User: The target is the co-chaperone DjlA N-terminal domain-containing protein from Planctomycetia.

Target sequence: MATIQGIAGSKEAAIIARIVHPEKDDAPDDDIARAMLRLSLDQSDLDRLHELVVKNQDDALTPAEKTELESYLRISLMIDLMHAKALCTLKKHG

Starting binder: SEEEKEAIYRFAERFLERMEAFIRRVRRRGDEELARALERVVERLREMMPVVPASLALLLFGEAEEEFEEIKREIEEEDEA

Folding the sequences together gives this model.
Amino acid sequence: MATIQGIAGSKEAAIIARIVHPEKDDAPDDDIARAMLRLSLDQSDLDRLHELVVKNQDDALTPAEKTELESYLRISLMIDLMHAKALCTLKKHG
Amino acid sequence: SEEEKEAIYRFAERFLERMEAFIRRVRRRGDEELARALERVVERLREMMPVVPASLALLLFGEAEEEFEEIKREIEEEDEA
Repeated sequence: MATIQGIAGSKEAAIIARIVHPEKDDAPDDDIARAMLRLSLDQSDLDRLHELVVKNQDDALTPAEKTELESYLRISLMIDLMHAKALCTLKKHG
Repeated sequence: SEEEKEAIYRFAERFLERMEAFIRRVRRRGDEELARALERVVERLREMMPVVPASLALLLFGEAEEEFEEIKREIEEEDEA
């Protein structure tokens, strides 16, 4: 039920949504969609995210680490959604 | 409240089931890259449920649902063409 503007950190989410949907009725340029597919957390961030997930399973997170994990998960979800959307765009053109 | 938490988790699980069913449909079409991208979304959402407060989970699942329906609509348009 919530919109992207209703998510914590809503300014960032709204900016990203406008990047993904630049103009109504216009598909993103294929070069832009391909660049979006290359967006990812670098390896050190992926390693940290994994570490935090494991610590959470062991109920071993500090409050600061819990906040850090929440931020990583929100960013990762945003990236994964952008990947799916970009693939739909390229599929339409291909 | 406990009742609200239960409702949020039921919504989340029902939504994840819908996504998984759609992923199987996408895979049957041969769209393996898109299927894997959608699986990553499902995995992320499942990782979030035990971590984030239920109210934040509701917001994030709502965002994922909006994007999922748009993707589904685009695939359905392709099927009609």

Reply: All structures and binding effects discussed here are inferred by computation, not observed.

User: The first mutant combines V41L and G62V. Binder V41 rests against target D80 and L81, while G62 has no steady contact. Is binding stronger or weaker?

Reply: Weaker, by prediction, and no reliable bound structure emerges. Leucine may crowd the interface, or valine may strain the binder's third helix; the effects cannot be separated.

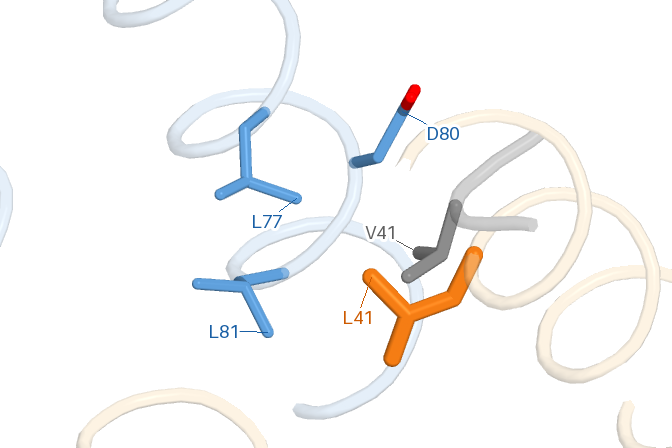
V41L beside target L77, D80 and L81, with the old side chain gray, the new one orange and the target's residues blue. The close-ups each come from a single predicted structure, whose polar contacts are dashed; the discussion ignores those that don't recur across predictions.

User: Binder L56 only grazes target E70. Is L56V a good or bad idea?

Reply: Neither, as predicted binding holds steady. Valine brushes target R74 instead, suggesting a peripheral position. The starting design remains the baseline.

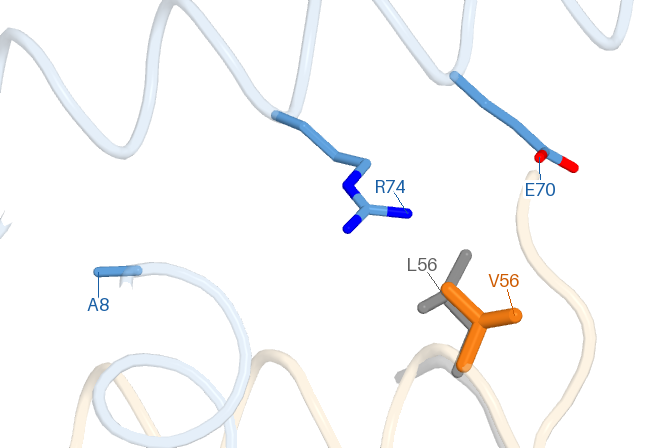
L56V with target A8, E70 and R74.

User: Binder L60 lies against target I7 and R74. Should L60T be avoided?

Reply: Not necessarily; it is modelled as neutral and is not kept. Threonine just reaches target L77, and binder E67 loses contact with target L81. A large hydrophobic residue seems dispensable at 60.

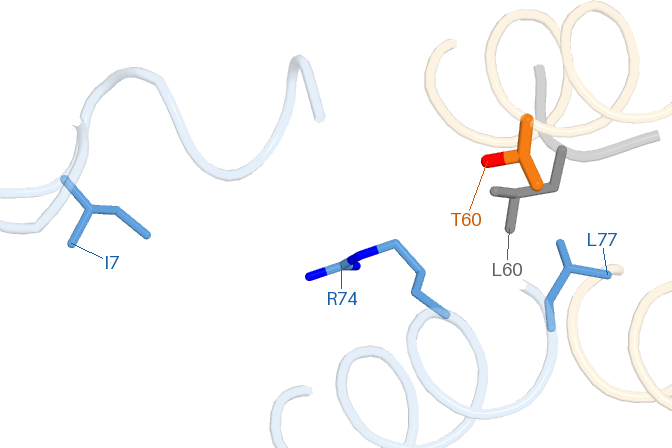
L60T with target I7, R74 and L77.

User: Binder R40 lightly touches target D80 and H83. With R40A, does the binder hold on any differently?

Reply: Yes, it is predicted to hold on better, and R40A enters the baseline. Alanine settles against D80. The arginine forms no salt bridge there, so replacing it probably sheds a long, flexible side chain that contributes little.

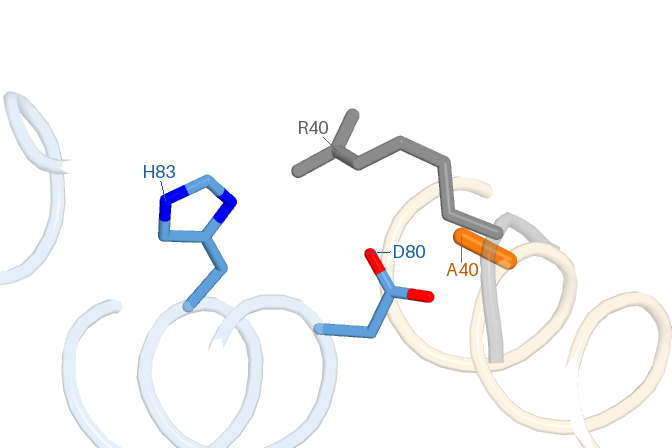
R40A with target D80 and H83.

User: Binder E63 has no stable contact, and A64 sits against target L81. Do E63F and A64M together weaken binding?

Reply: Yes, the prediction is weaker. Phenylalanine reaches target M78 and L81, methionine reaches L77 and L81, and binder E77 pairs with target K92. However, binder D31 loses its salt bridge to target K91, while binder V41 and L60 lose target L81 and R74, respectively. The added bulk may disturb the surrounding fit.

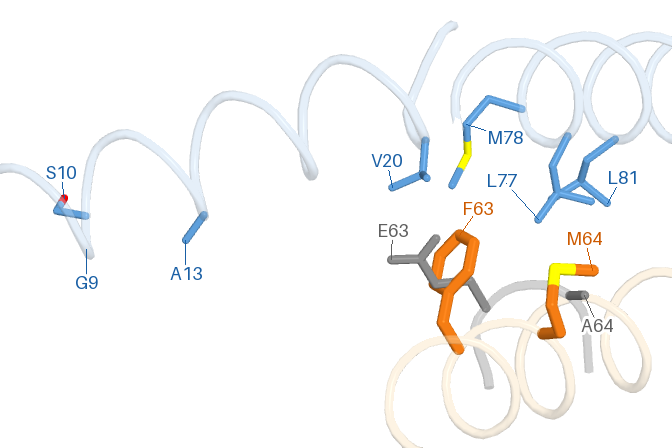
E63F and A64M with target residues including L77, M78 and L81.

User: Take A64L alone, again replacing the binder alanine against target L81. Stronger or weaker?

Reply: Much weaker in the model, with no dependable placement on the target. There is probably too little room for leucine beside L81.

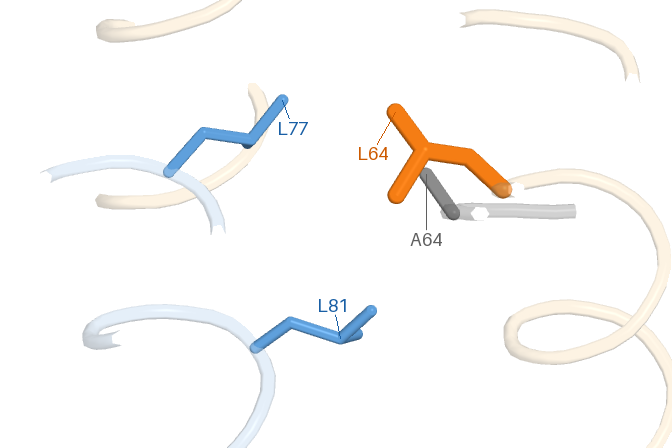
A64L with target L77 and L81.

User: Binder F11, in the first helix, makes no lasting target contact. Good idea or bad to try F11I?

Reply: Neither; computed binding stays about level, so the baseline stands. Isoleucine also stays off the target, which likely explains it. Elsewhere, binder E74 takes over from I71 in touching target C88.

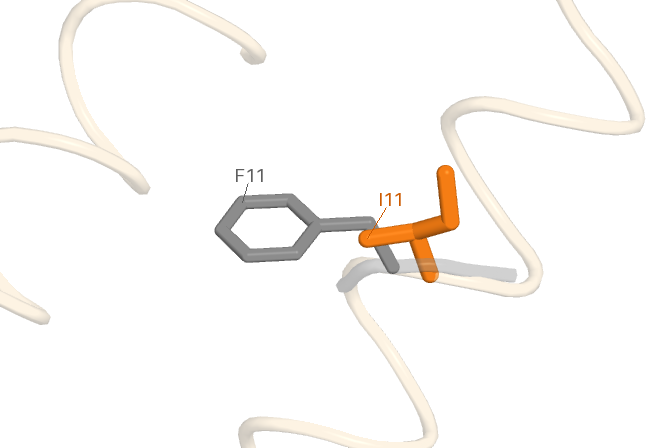
F11I with the old binder laid onto the new pose and no target residue close enough to draw.

User: Binder V52, in a loop, leans on target E70. Is V52L one to avoid?

Reply: Yes, predicted binding drops. Leucine still meets E70, so the contacts do not explain the loss. Valine's shape may suit the loop better.

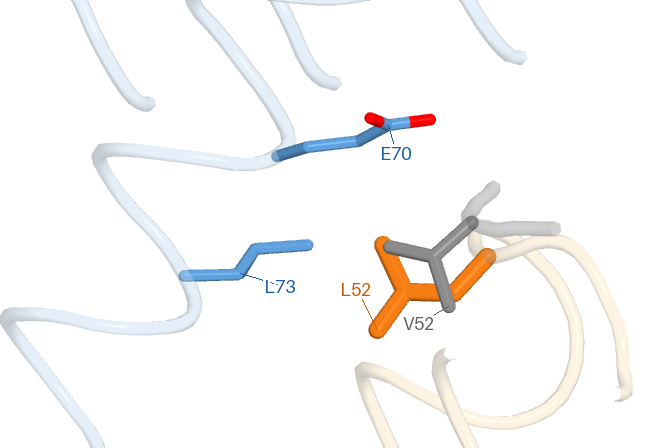
V52L with target E70 and L73.

User: Binder L34 touches target A84, and M48 touches target L73, R74 and L77. Do L34I and M48I together change the hold?

Reply: Yes, the modelled hold is far better, and both join the baseline. I34 contacts target L87, C88 and K91, while I48 keeps L73 and L77. Binder I71 gives up target C88. The stiffer isoleucines may fit these largely hydrophobic patches more snugly, though neither can be credited alone.

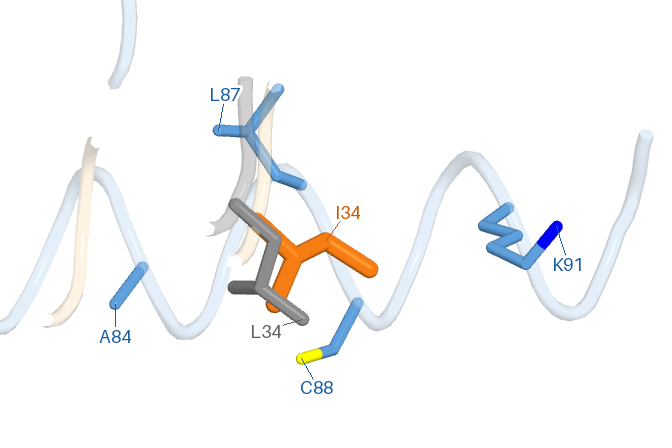
L34I with target A84, L87, C88 and K91.

User: Binder E63 still has no steady partner on the target. Does E63R make a weaker binder?

Reply: Yes, far weaker by prediction. Arginine finds no partner either, so direct contacts offer no explanation. The native negative charge might help from a distance.

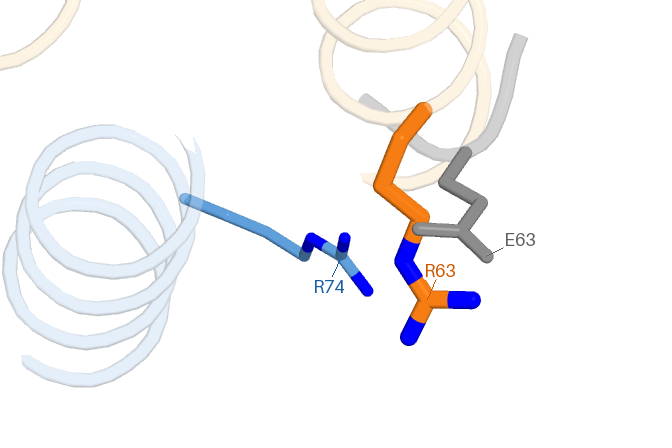
E63R with target R74.

User: Binder D31 packs against target K91 and forms a salt bridge with it; V51 touches target L69 and L73. Are D31Q and V51K together stronger or weaker?

Reply: Much weaker, the model says, and it yields no trustworthy complex. Glutamine removes the charge that pairs with K91, while lysine puts a charge beside two leucines. Either could be responsible.

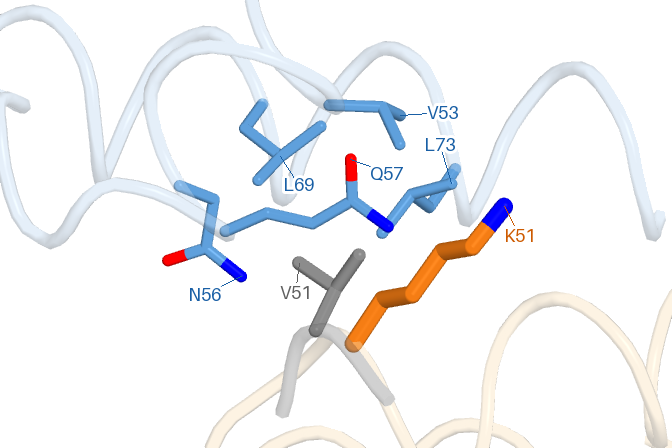
V51K with target V53, N56, Q57, L69 and L73.

User: Binder I48 contacts target L73 and L77, and V52 contacts target E70. Is I48L with V52L a good idea or a bad one?

Reply: Bad; predicted binding falls sharply. The binder shifts, leaving both leucines on L73. Binder V51 gains a backbone hydrogen bond to target N56 and contact with Q57, but binder R44 loses target S76 and L77, and binder E47 loses L73. The leucines may pull the second helix out of place, although V52L is already unfavorable alone.

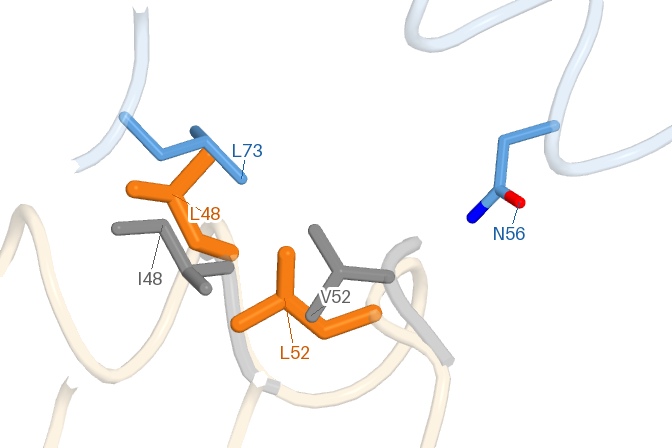
I48L and V52L with target N56 and L73, the old binder laid onto the new pose.

User: Binder V51 rests on target L69 and L73. Should V51N be avoided?

Reply: No, it boosts predicted binding and is carried into the baseline. Asparagine keeps L69 and hydrogen-bonds to target N56. A short, neutral amide seems well suited to this border between hydrophobic and polar surface.

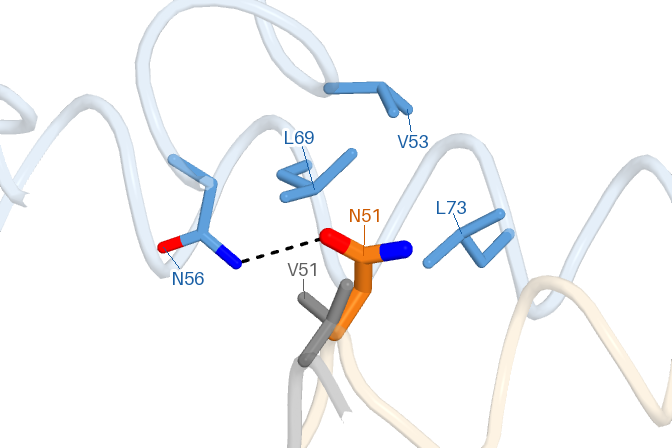
V51N with target V53, N56, L69 and L73.

User: Binder V52 touches target E70, and A64 now only skims target L81. Does swapping in V52I and A64K alter the hold?

Reply: Yes, the computed hold is far worse, with no convincing bound arrangement. Both replacements add bulk where leucine also fares poorly, so crowding at either site is plausible.

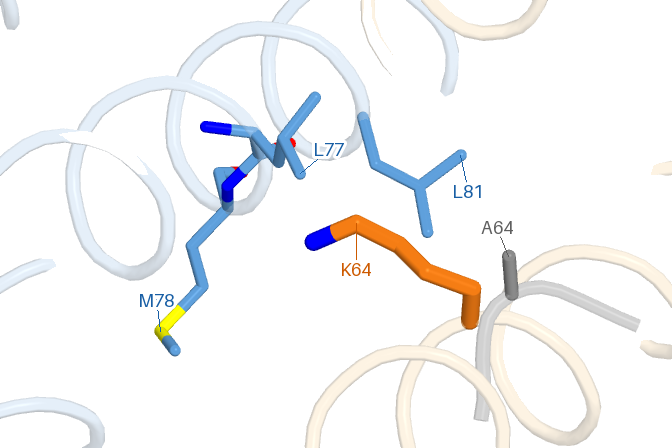
A64K with target L77, M78 and L81.

User: Binder R44 contacts target S76 and L77 and forms a salt bridge with D80. Binder E67 contacts target L81 and pairs with K85. Do R44P and E67R together weaken binding?

Reply: Yes, greatly, according to the prediction, which cannot place the binder with confidence. Neither salt bridge can survive, proline tends to break helices, and arginine would repel K85. Their separate shares are unknown.

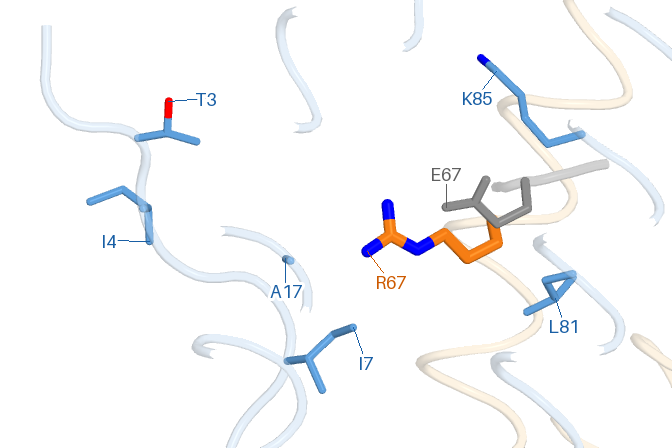
E67R with target residues including L81 and K85.

User: On the current baseline, where binder A64 just brushes target L81, is A64L stronger or weaker?

Reply: Far weaker again in the model, with no reliable pose. The alanine's light contact apparently does not mean there is room to fill.

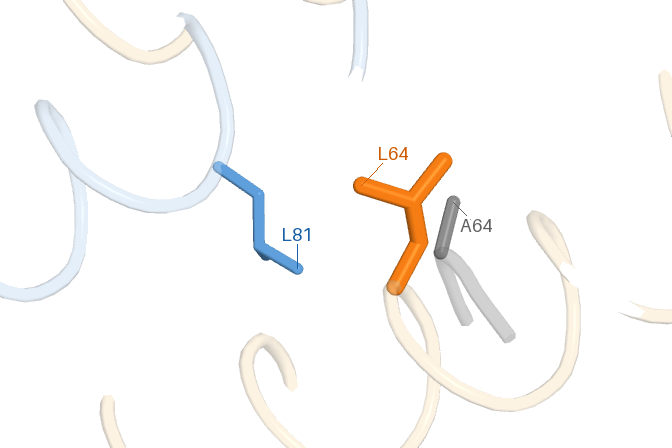
A64L with target L81.

User: Binder A40 now makes only slight contact with target D80. Is A40Q a good or bad idea?

Reply: Neither, with expected binding about equal, and alanine stays. Glutamine lies against D80, so the earlier gain may owe more to removing arginine than to small size.

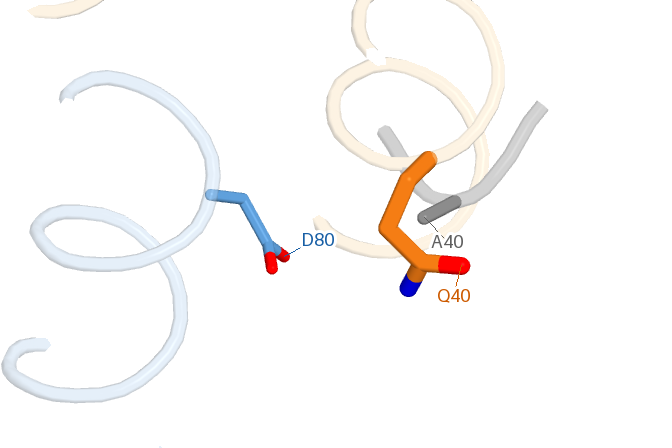
A40Q with target D80.

User: Which design is best overall, and what does this target want?

Reply: The best carries L34I, R40A, M48I and V51N. It has a confidently modelled interface and is predicted to bind far better than the start.

Final binder: SEEEKEAIYRFAERFLERMEAFIRRVRRRGDEEIARALEAVVERLREIMPNVPASLALLLFGEAEEEFEEIKREIEEEDEA

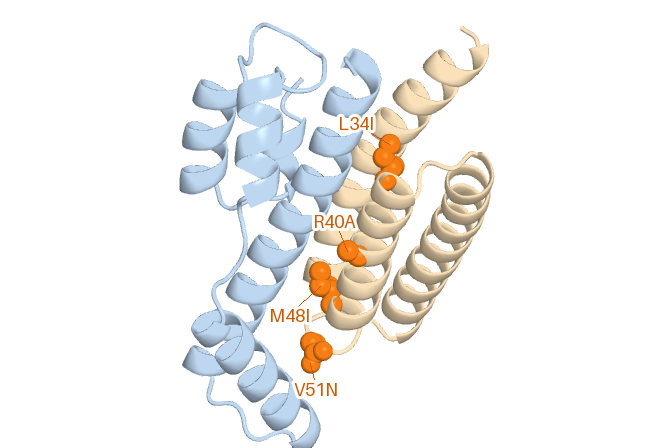
The final complex, target pale blue and binder pale orange, with side chains that differ from the start as orange spheres.

The predictions favor a hydrophobic stripe along the binder's second helix: I34, A37, V41, L45 and I48 cover the target's surface from L73 to C88, with the two isoleucines supported as a pair. On the third helix, binder L56, L60, I71 and I75 add packing, though 56 and 60 tolerate smaller residues.

Around that stripe, the best model has salt bridges from binder D31 to target K91, R44 to target D80, and E67 and E70 to target K85. Binder position 51 favors asparagine for its hydrogen bond to target N56, and 40 does better with neutral alanine or glutamine than with arginine.

The predictions argue against enlarging binder A64 or V52 and against arginine at 63. Proline at 44 and disrupted salt bridges also look risky, though that evidence comes only from paired replacements.